# A minibinder against an archaeal tyrosine phosphatase domain

The target is a tyrosine-specific protein phosphatase domain-containing protein from a Candidatus Woesearchaeota archaeon.

Target sequence: MIIHCMGYVQASQYQPQVSTLAIRIYDSYSGSSNTSDIPLQPSPHYQILEYLIDDQDPDYYLENDPTYDIRRLQQGHALFTPELATQLLHDFEKSQRGCLELLVHCTLGGSRSPAIAIALNEIFQLGNDSEEMKERYKPYNQFVYRLLKEAANSHQADSR

Starting binder, 81 residues: EEEEEEDKEERRLKIKAAIEQMVLKMVELLLSLGKLTIEMVDELYNKIYKMLKKYLNIDSSEEVTKEKVKELIEEFVEENQ

Co-folded model of the target and the binder:
């Protein structure tokens, strides 16, 4: 499966030529002129998933300040959660059937969307070089990546 | 006197969002003028994002402004003219 990570401008201009799953990542601080108001190009090739995830990285904060209280990021922000990670993996598994491309975008395409794309590539074995992606998009959001990987491990362990 | 730490995070996120909106508008304009190609945008965004992430983390002492990001965009365009 071909994976595209991009920012909002590129995503708004992208014209899919094959069945494409698009994952759109918004933030809670874009305001009235925010990027979430502009749709993707109309196309019968799109299936669209949308999530509100602010670009915070608690793991990065903890590495730079061990006294940082990670719980305060959860107040008044759309911080990524284990529950949302599980939902995203479930939604992806259902929606990616029949898709030949994955498009993941956030505002500029450099943190949240690469983290999701790399994690999905590894979890679902989409056939791309994750180490090349990690180098291309460093520093991608480590917290988003970790929560997706952890959610996948928990899902595999729960066969009930 | 003020409860700064949570307020600082909210302000930093708002500033990041505002800078990103400016970047999107500038890039749309530069694409329409033919001064950027869509292929160049990935490299530009990666440079901007490294600056934003370094500055807007809670423990960073450096300050990123709209003017610093605007300068980076202008220099990038000039280098590729």
């Amino acid at each position: 499966m071909i994976i595209h990570c991009m920012g909002y401008v590129q995503a708004s201009q992208y014209q899919p030529q094959v069945s494409t799953l698009a994952i759109r990542i918004y933030d809670s601080y874009s305001g009235s002129s925010n990027t979430s108001d502009i749709p993707l190009q109309p196309s019968p090739h799109y299936q669209i998933l949308e999530y509100l995830i602010d670009d915070q990285d608690p793991d990065y904060y903890l590495e730079n300040d061990p006294t940082y209280d990670i719980r305060r990021l959860q107040q008044g922000h759309a911080l990524f959660t284990p529950e949302l990670a599980t939902q995203l993996l479930h939604d992806f598994e259902k929606s990616q059937r029949g898709c030949l491309e994955l498009l993941v975008h956030c505002t500029l395409g450099g943190s949240r969307s690469p983290a999701i794309a790399i994690a999905l590539n590894e979890i679902f074995q989409l056939g791309n070089d994750s180490e090349e992606m990690k180098e291309r998009y460093k520093p991608y959001n480590q917290f988003v990546y970790r929560l997706l990987k952890e959610a996948a491990n928990s899902h595999q362990a729960d066969s009930r | 006197e003020e409860e700064e730490e949570e307020d600082k995070e909210e302000r930093r996120l708002k500033i990041k969002a505002a800078i990103e909106q400016m970047v999107l508008k500038m890039v749309e304009l530069l694409l329409s003028l033919g001064k950027l190609t869509i292929e160049m945008v990935d490299e530009l965004y990666n440079k901007i994002y490294k600056m934003l992430k370094k500055y807007l983390n809670i423990d960073s002492s450096e300050e990123v402004t709209k003017e610093k990001v605007k300068e980076l965009i202008e220099e990038f365009v000039e280098e590729n003219q």

The site centers on the target loop running from Thr107 to Ser111. Val9, Gln10, Tyr29 and Thr35 lie toward one side, and Asp55, Asp57, Tyr61 and Arg72 toward the other. The binder lays its first two helices across this surface.

All structures and binding outcomes here are computational estimates, and none has been measured. Each trial applies paired substitutions to the incumbent, the best design so far.

## Helix 1 and the central loop

Trial 1, Q21H/L24V, gives a large predicted gain. The binder's Gln21 only grazes target Ser30, Ser33 and Thr35, whereas histidine packs against them and hydrogen-bonds to Asp27 and Thr35. Val24 keeps leucine's contacts with target Val9, Thr35 and Thr107, and binder Glu20 gains a salt bridge to Arg112. A polar ring plausibly suits this hydroxyl-rich patch, though the shorter neighbor may help too. Both substitutions are carried forward.

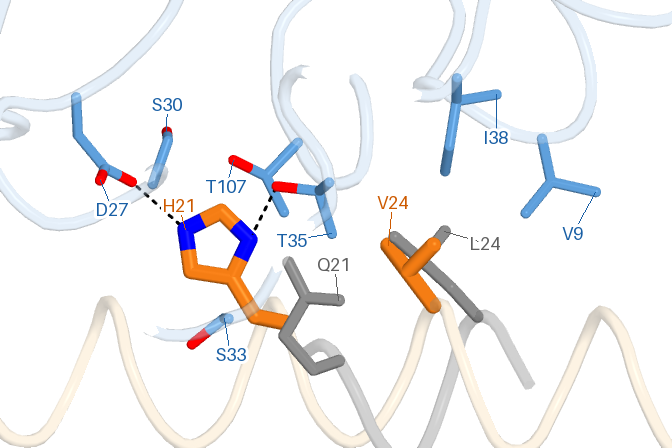
Q21H and L24V near target Asp27, Ser33, Thr35 and Thr107, with old side chains gray, new ones orange and target residues blue. Dashes in these pictures mark polar contacts in a single prediction; the text follows the consensus of the predictions, so the two can differ.

Trial 2, E6D/V27L, is strongly disfavored by the calculation. In the incumbent, Glu6 rests against target Arg72 and Val27 against target Val9. The variant cannot be placed reliably, so the contacts cannot say whether the shorter acid or the bulkier leucine is responsible.

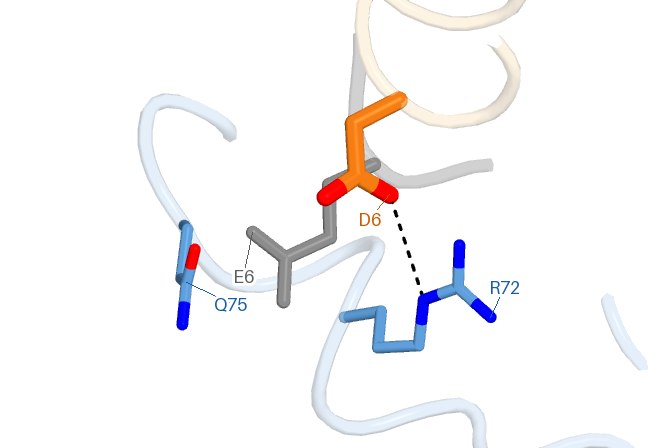
E6D beside target Arg72 and Gln75.

With K16L/Y49G in trial 3, computed binding falls sharply. Leucine cannot replace the salt bridge from binder Lys16 to target Asp55. Glycine removes a ring that lies along target Leu108, Gly110 and Ser111, and may loosen helix 2. Either could matter, and no dependable model of the complex emerges.

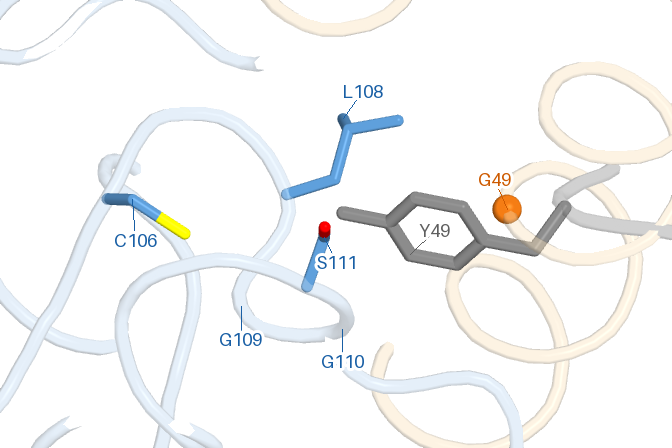
Y49G beside target Leu108, Gly110 and Ser111.

Trial 4, K16H/E28K, produces a large predicted loss. The binder's His16 hydrogen-bonds to target Asp55 but, being mostly uncharged, gives up the salt bridge. Lys28 settles against target Val9, which glutamate only brushed. The lost charge pair is a reasonable suspect, although it is not tested alone.

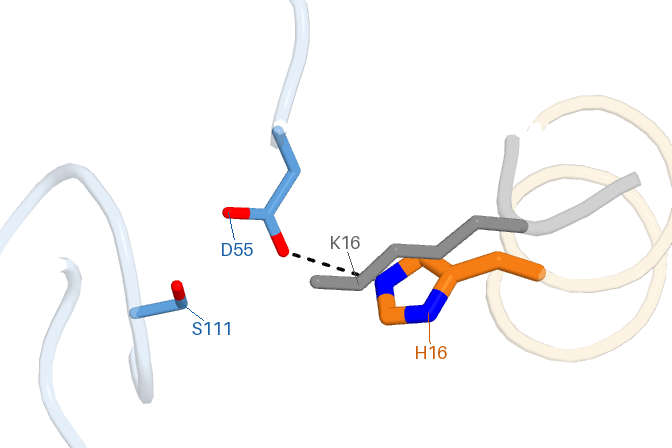
K16H near target Asp55 and Ser111.

Trial 5, E20D/L31A, is predicted to be strongly deleterious. The binder's Glu20 sits uncomfortably near target Asp27 and Asp55, but packs against Thr107 and Leu108 and reaches Arg112. Aspartate may keep the repulsion while losing that reach. Binder Leu31 has little contact to lose, though the variant's placement is too uncertain to assign a cause.

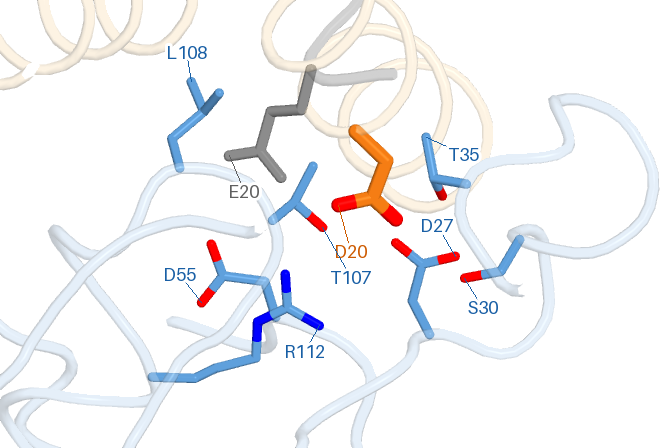
E20D, laid onto the earlier design's pose, among target Asp27, Asp55, Thr107, Leu108 and Arg112.

## Around the target's Val9 and Gln10, and the outer rim

In trial 6, V27T/Y45N, computed binding goes up. The binder's Tyr45 simply packs on target Leu108. Asparagine retains that contact and adds hydrogen bonds to the Leu108 backbone and to Gln10, while Thr27 eases away from target Val9. The new polar bonds may outweigh what is lost, including the Glu20 salt bridge to target Arg112. This pair joins the incumbent.

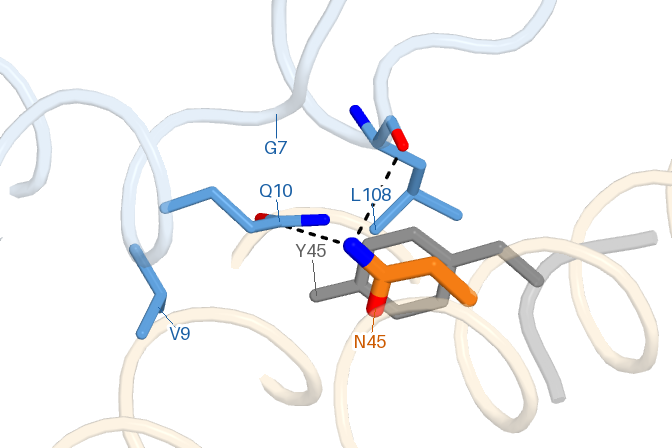
Y45N near target Val9, Gln10 and Leu108.

Trial 7, E6L/E28Q, is predicted to be neutral. Binder position 6 leaves target Arg72 and only skims Tyr61 and Tyr68, while position 28 loosens its contact with target Ile38. Neither glutamate appears essential, and the incumbent stays.

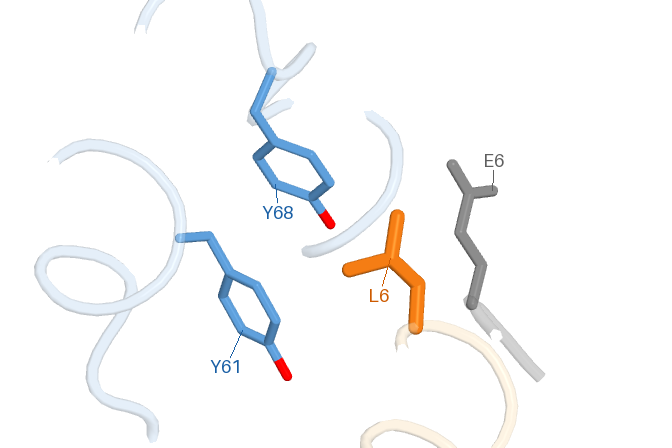
E6L near target Tyr61 and Tyr68, with the old binder laid onto the new pose.

Trial 8, V24L/N45Y, brings a large predicted loss. Both positions revert to their starting residues. Tyr45 lacks asparagine's hydrogen bonds, and Leu24 loses contact with target Thr35. The binder's His21, though unchanged, loses its bonds to target Asp27 and Thr35, suggesting that larger side chains here disturb the seating of helix 1.

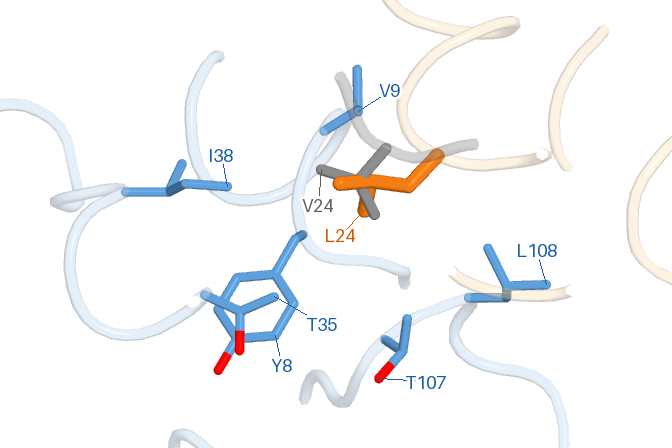
V24L among target Tyr8, Val9, Thr35 and Thr107.

Trial 9, K14F/K50R, leaves computed binding about level. The binder's Phe14 lies against target Tyr29 as lysine did, and Arg50 adds a hydrogen bond to the backbone of target Lys138. Binder Glu10 meanwhile loses its bond to target His77. Neither substitution is kept.

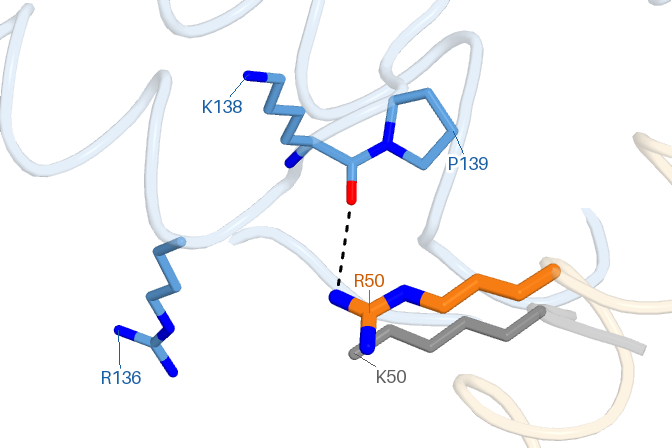
K50R near target Arg136, Lys138 and Pro139.

The calculation is similarly indifferent to L31Y/I38Y in trial 10. Both binder tyrosines preserve the packing on target Gln13, and Tyr38 also hydrogen-bonds with Gln10. This edge seems to have room for rings without rewarding them, so the incumbent stands.

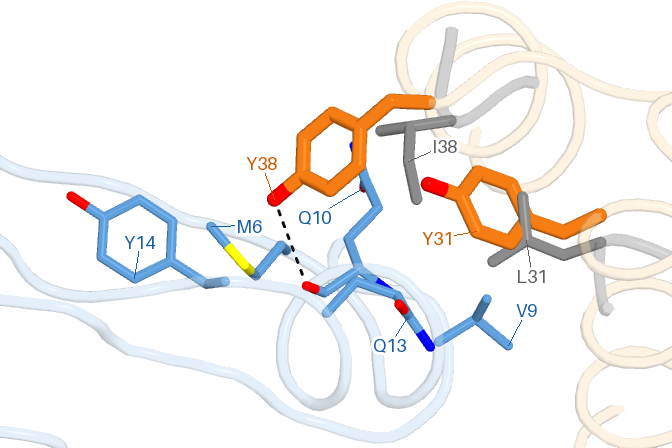
L31Y and I38Y near target Val9, Gln10 and Gln13.

Trial 11, L31Q/K50R, makes no appreciable predicted difference and is set aside. The binder's Gln31 trades packing on target Gln13 for a hydrogen bond. Arg50 now finds no consistent partner, so its earlier bond to target Lys138 looks incidental.

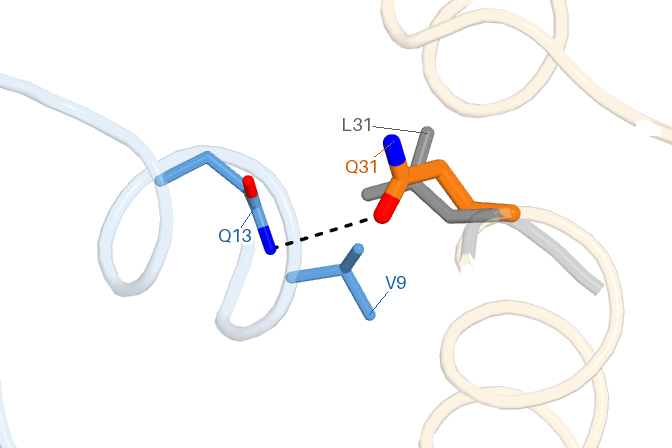
L31Q beside target Val9 and Gln13.

## The Thr35 patch and the far end of helix 1

Trial 12, H21L/N45R, is heavily disfavored by the calculation. The binder's Leu21 cannot make histidine's hydrogen bonds to target Asp27, Ser33 and Thr35, and hardly meets the surface. Arg45 stretches along target Leu108 to Gly110 and touches Tyr137, but forfeits asparagine's hydrogen bonds. Broader packing apparently cannot replace well-placed polar groups, though the two effects are not separated.

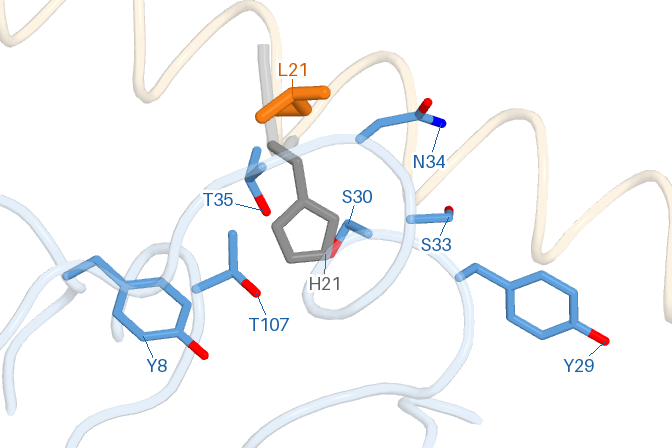
H21L among target Tyr29, Ser30, Ser33 and Thr35.

With K16R/V24N in trial 13, computed binding goes down. The binder's Arg16 keeps the salt bridge to target Asp55 and adds a bond to its backbone. Asn24 bonds to the backbone of target Thr107 and touches Val9, but abandons valine's packing on Tyr8, Thr35 and Thr107. Since the charge pair survives, losing that nonpolar fit is the likelier explanation.

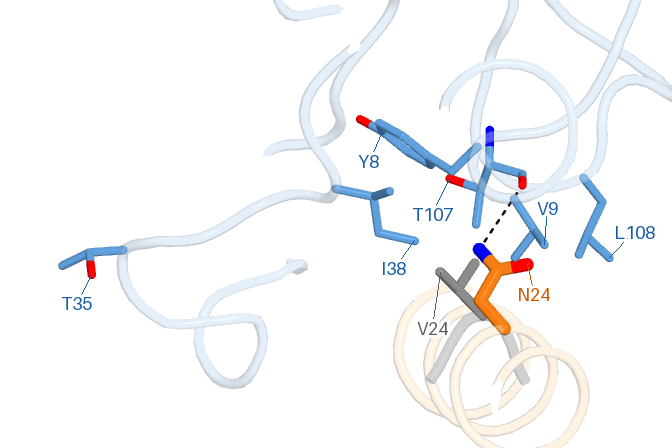
V24N among target Tyr8, Val9, Thr35 and Thr107.

Trial 14, E6R/E9A, comes out neutral in the calculation. The binder's Arg6 brings a like charge close to target Arg72, and Ala9 gives up a hydrogen bond to target Tyr68. That both are tolerated suggests this end of the helix contributes little. The incumbent is unchanged.

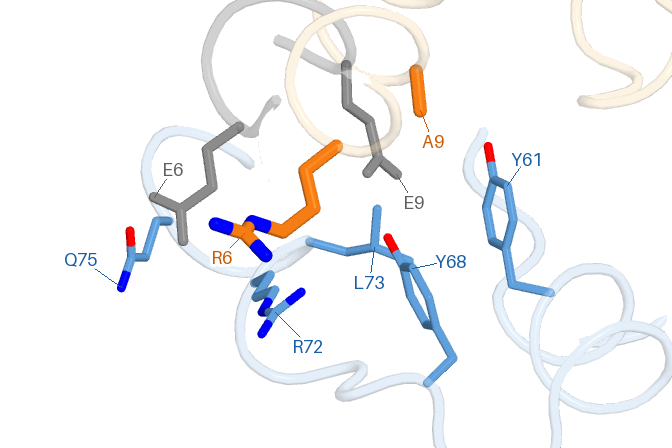
E6R and E9A near target Tyr61, Tyr68 and Arg72.

## Along helix 2

Trial 15, A18E/D42G, is predicted to be beneficial. Binder position 18 has no lasting target contact as either residue. Gly42 drops aspartate's hydrogen bond to target Gln10, and binder Asn45 loses its bond to Gln10 too. The contacts do not explain the gain, but both substitutions pass into the incumbent.

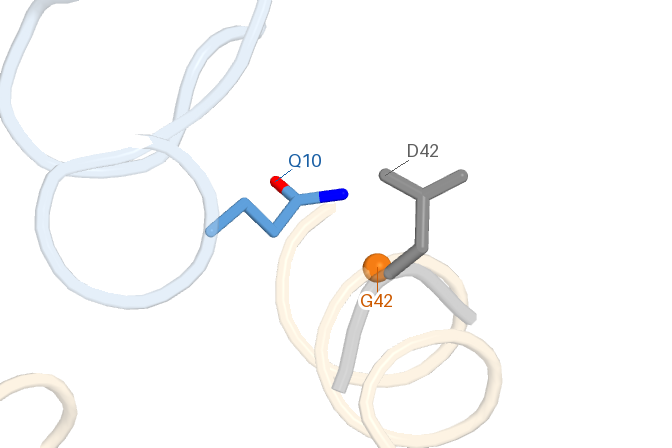
D42G beside target Gln10.

Trial 16, T37K/Y49L, results in a predicted loss. Binder position 37 stays clear of the target. Tyr49 hydrogen-bonds to target Ser111 and the Pro139 backbone, whereas leucine only packs on Leu108 and Gly110. The salt bridge from binder Lys53 to target Asp57 also disappears. As with glycine earlier, the missing ring and hydroxyl are a plausible cause.

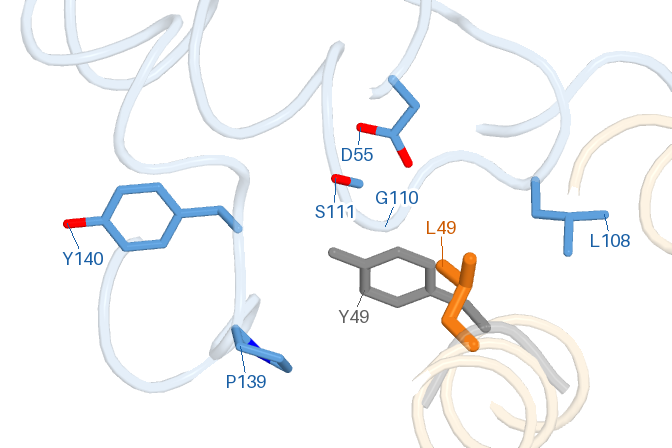
Y49L near target Leu108, Gly110, Ser111 and Pro139.

## The assembled interface

The best design comes from trial 15 and carries A18E/Q21H/L24V/V27T/D42G/Y45N. Its interface is modelled with confidence, and its computed binding is far better than that of the starting binder.

Final sequence: EEEEEEDKEERRLKIKAEIEHMVVKMTELLLSLGKLTIEMVGELNNKIYKMLKKYLNIDSSEEVTKEKVKELIEEFVEENQ

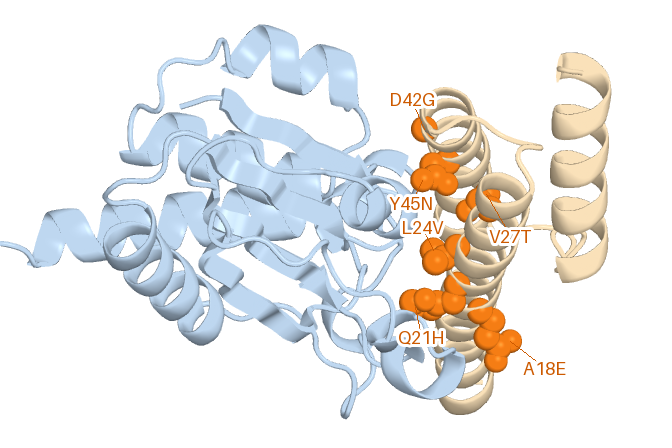
The final complex, with the target pale blue, the binder pale orange and side chains that differ from the start as orange spheres.

Because substitutions come in pairs, the preferences at individual positions are inferences. On helix 1, the predictions favor histidine at 21, hydrogen-bonding to target Asp27, Ser33 and Thr35, and a compact nonpolar valine at 24 against Tyr8, Thr35 and Thr107. They also favor a positive charge at 16 facing target Asp55, with lysine the best supported, and a full-length glutamate at 20 across Thr107 and Leu108.

On helix 2, they favor a small amide at 45 that bonds to the target's Leu108 backbone, and tyrosine at 49, reaching Ser111 and Pro139. Binder positions 9, 14, 38 and 50 tolerate the replacements tried, while 6, 28 and 31 accept some but also figure in losing pairs.

The changes the predictions argue against are losing the charge at 16, shortening 20, putting leucine at 21, making 24 larger or polar, adding bulk at 45 and removing the tyrosine at 49.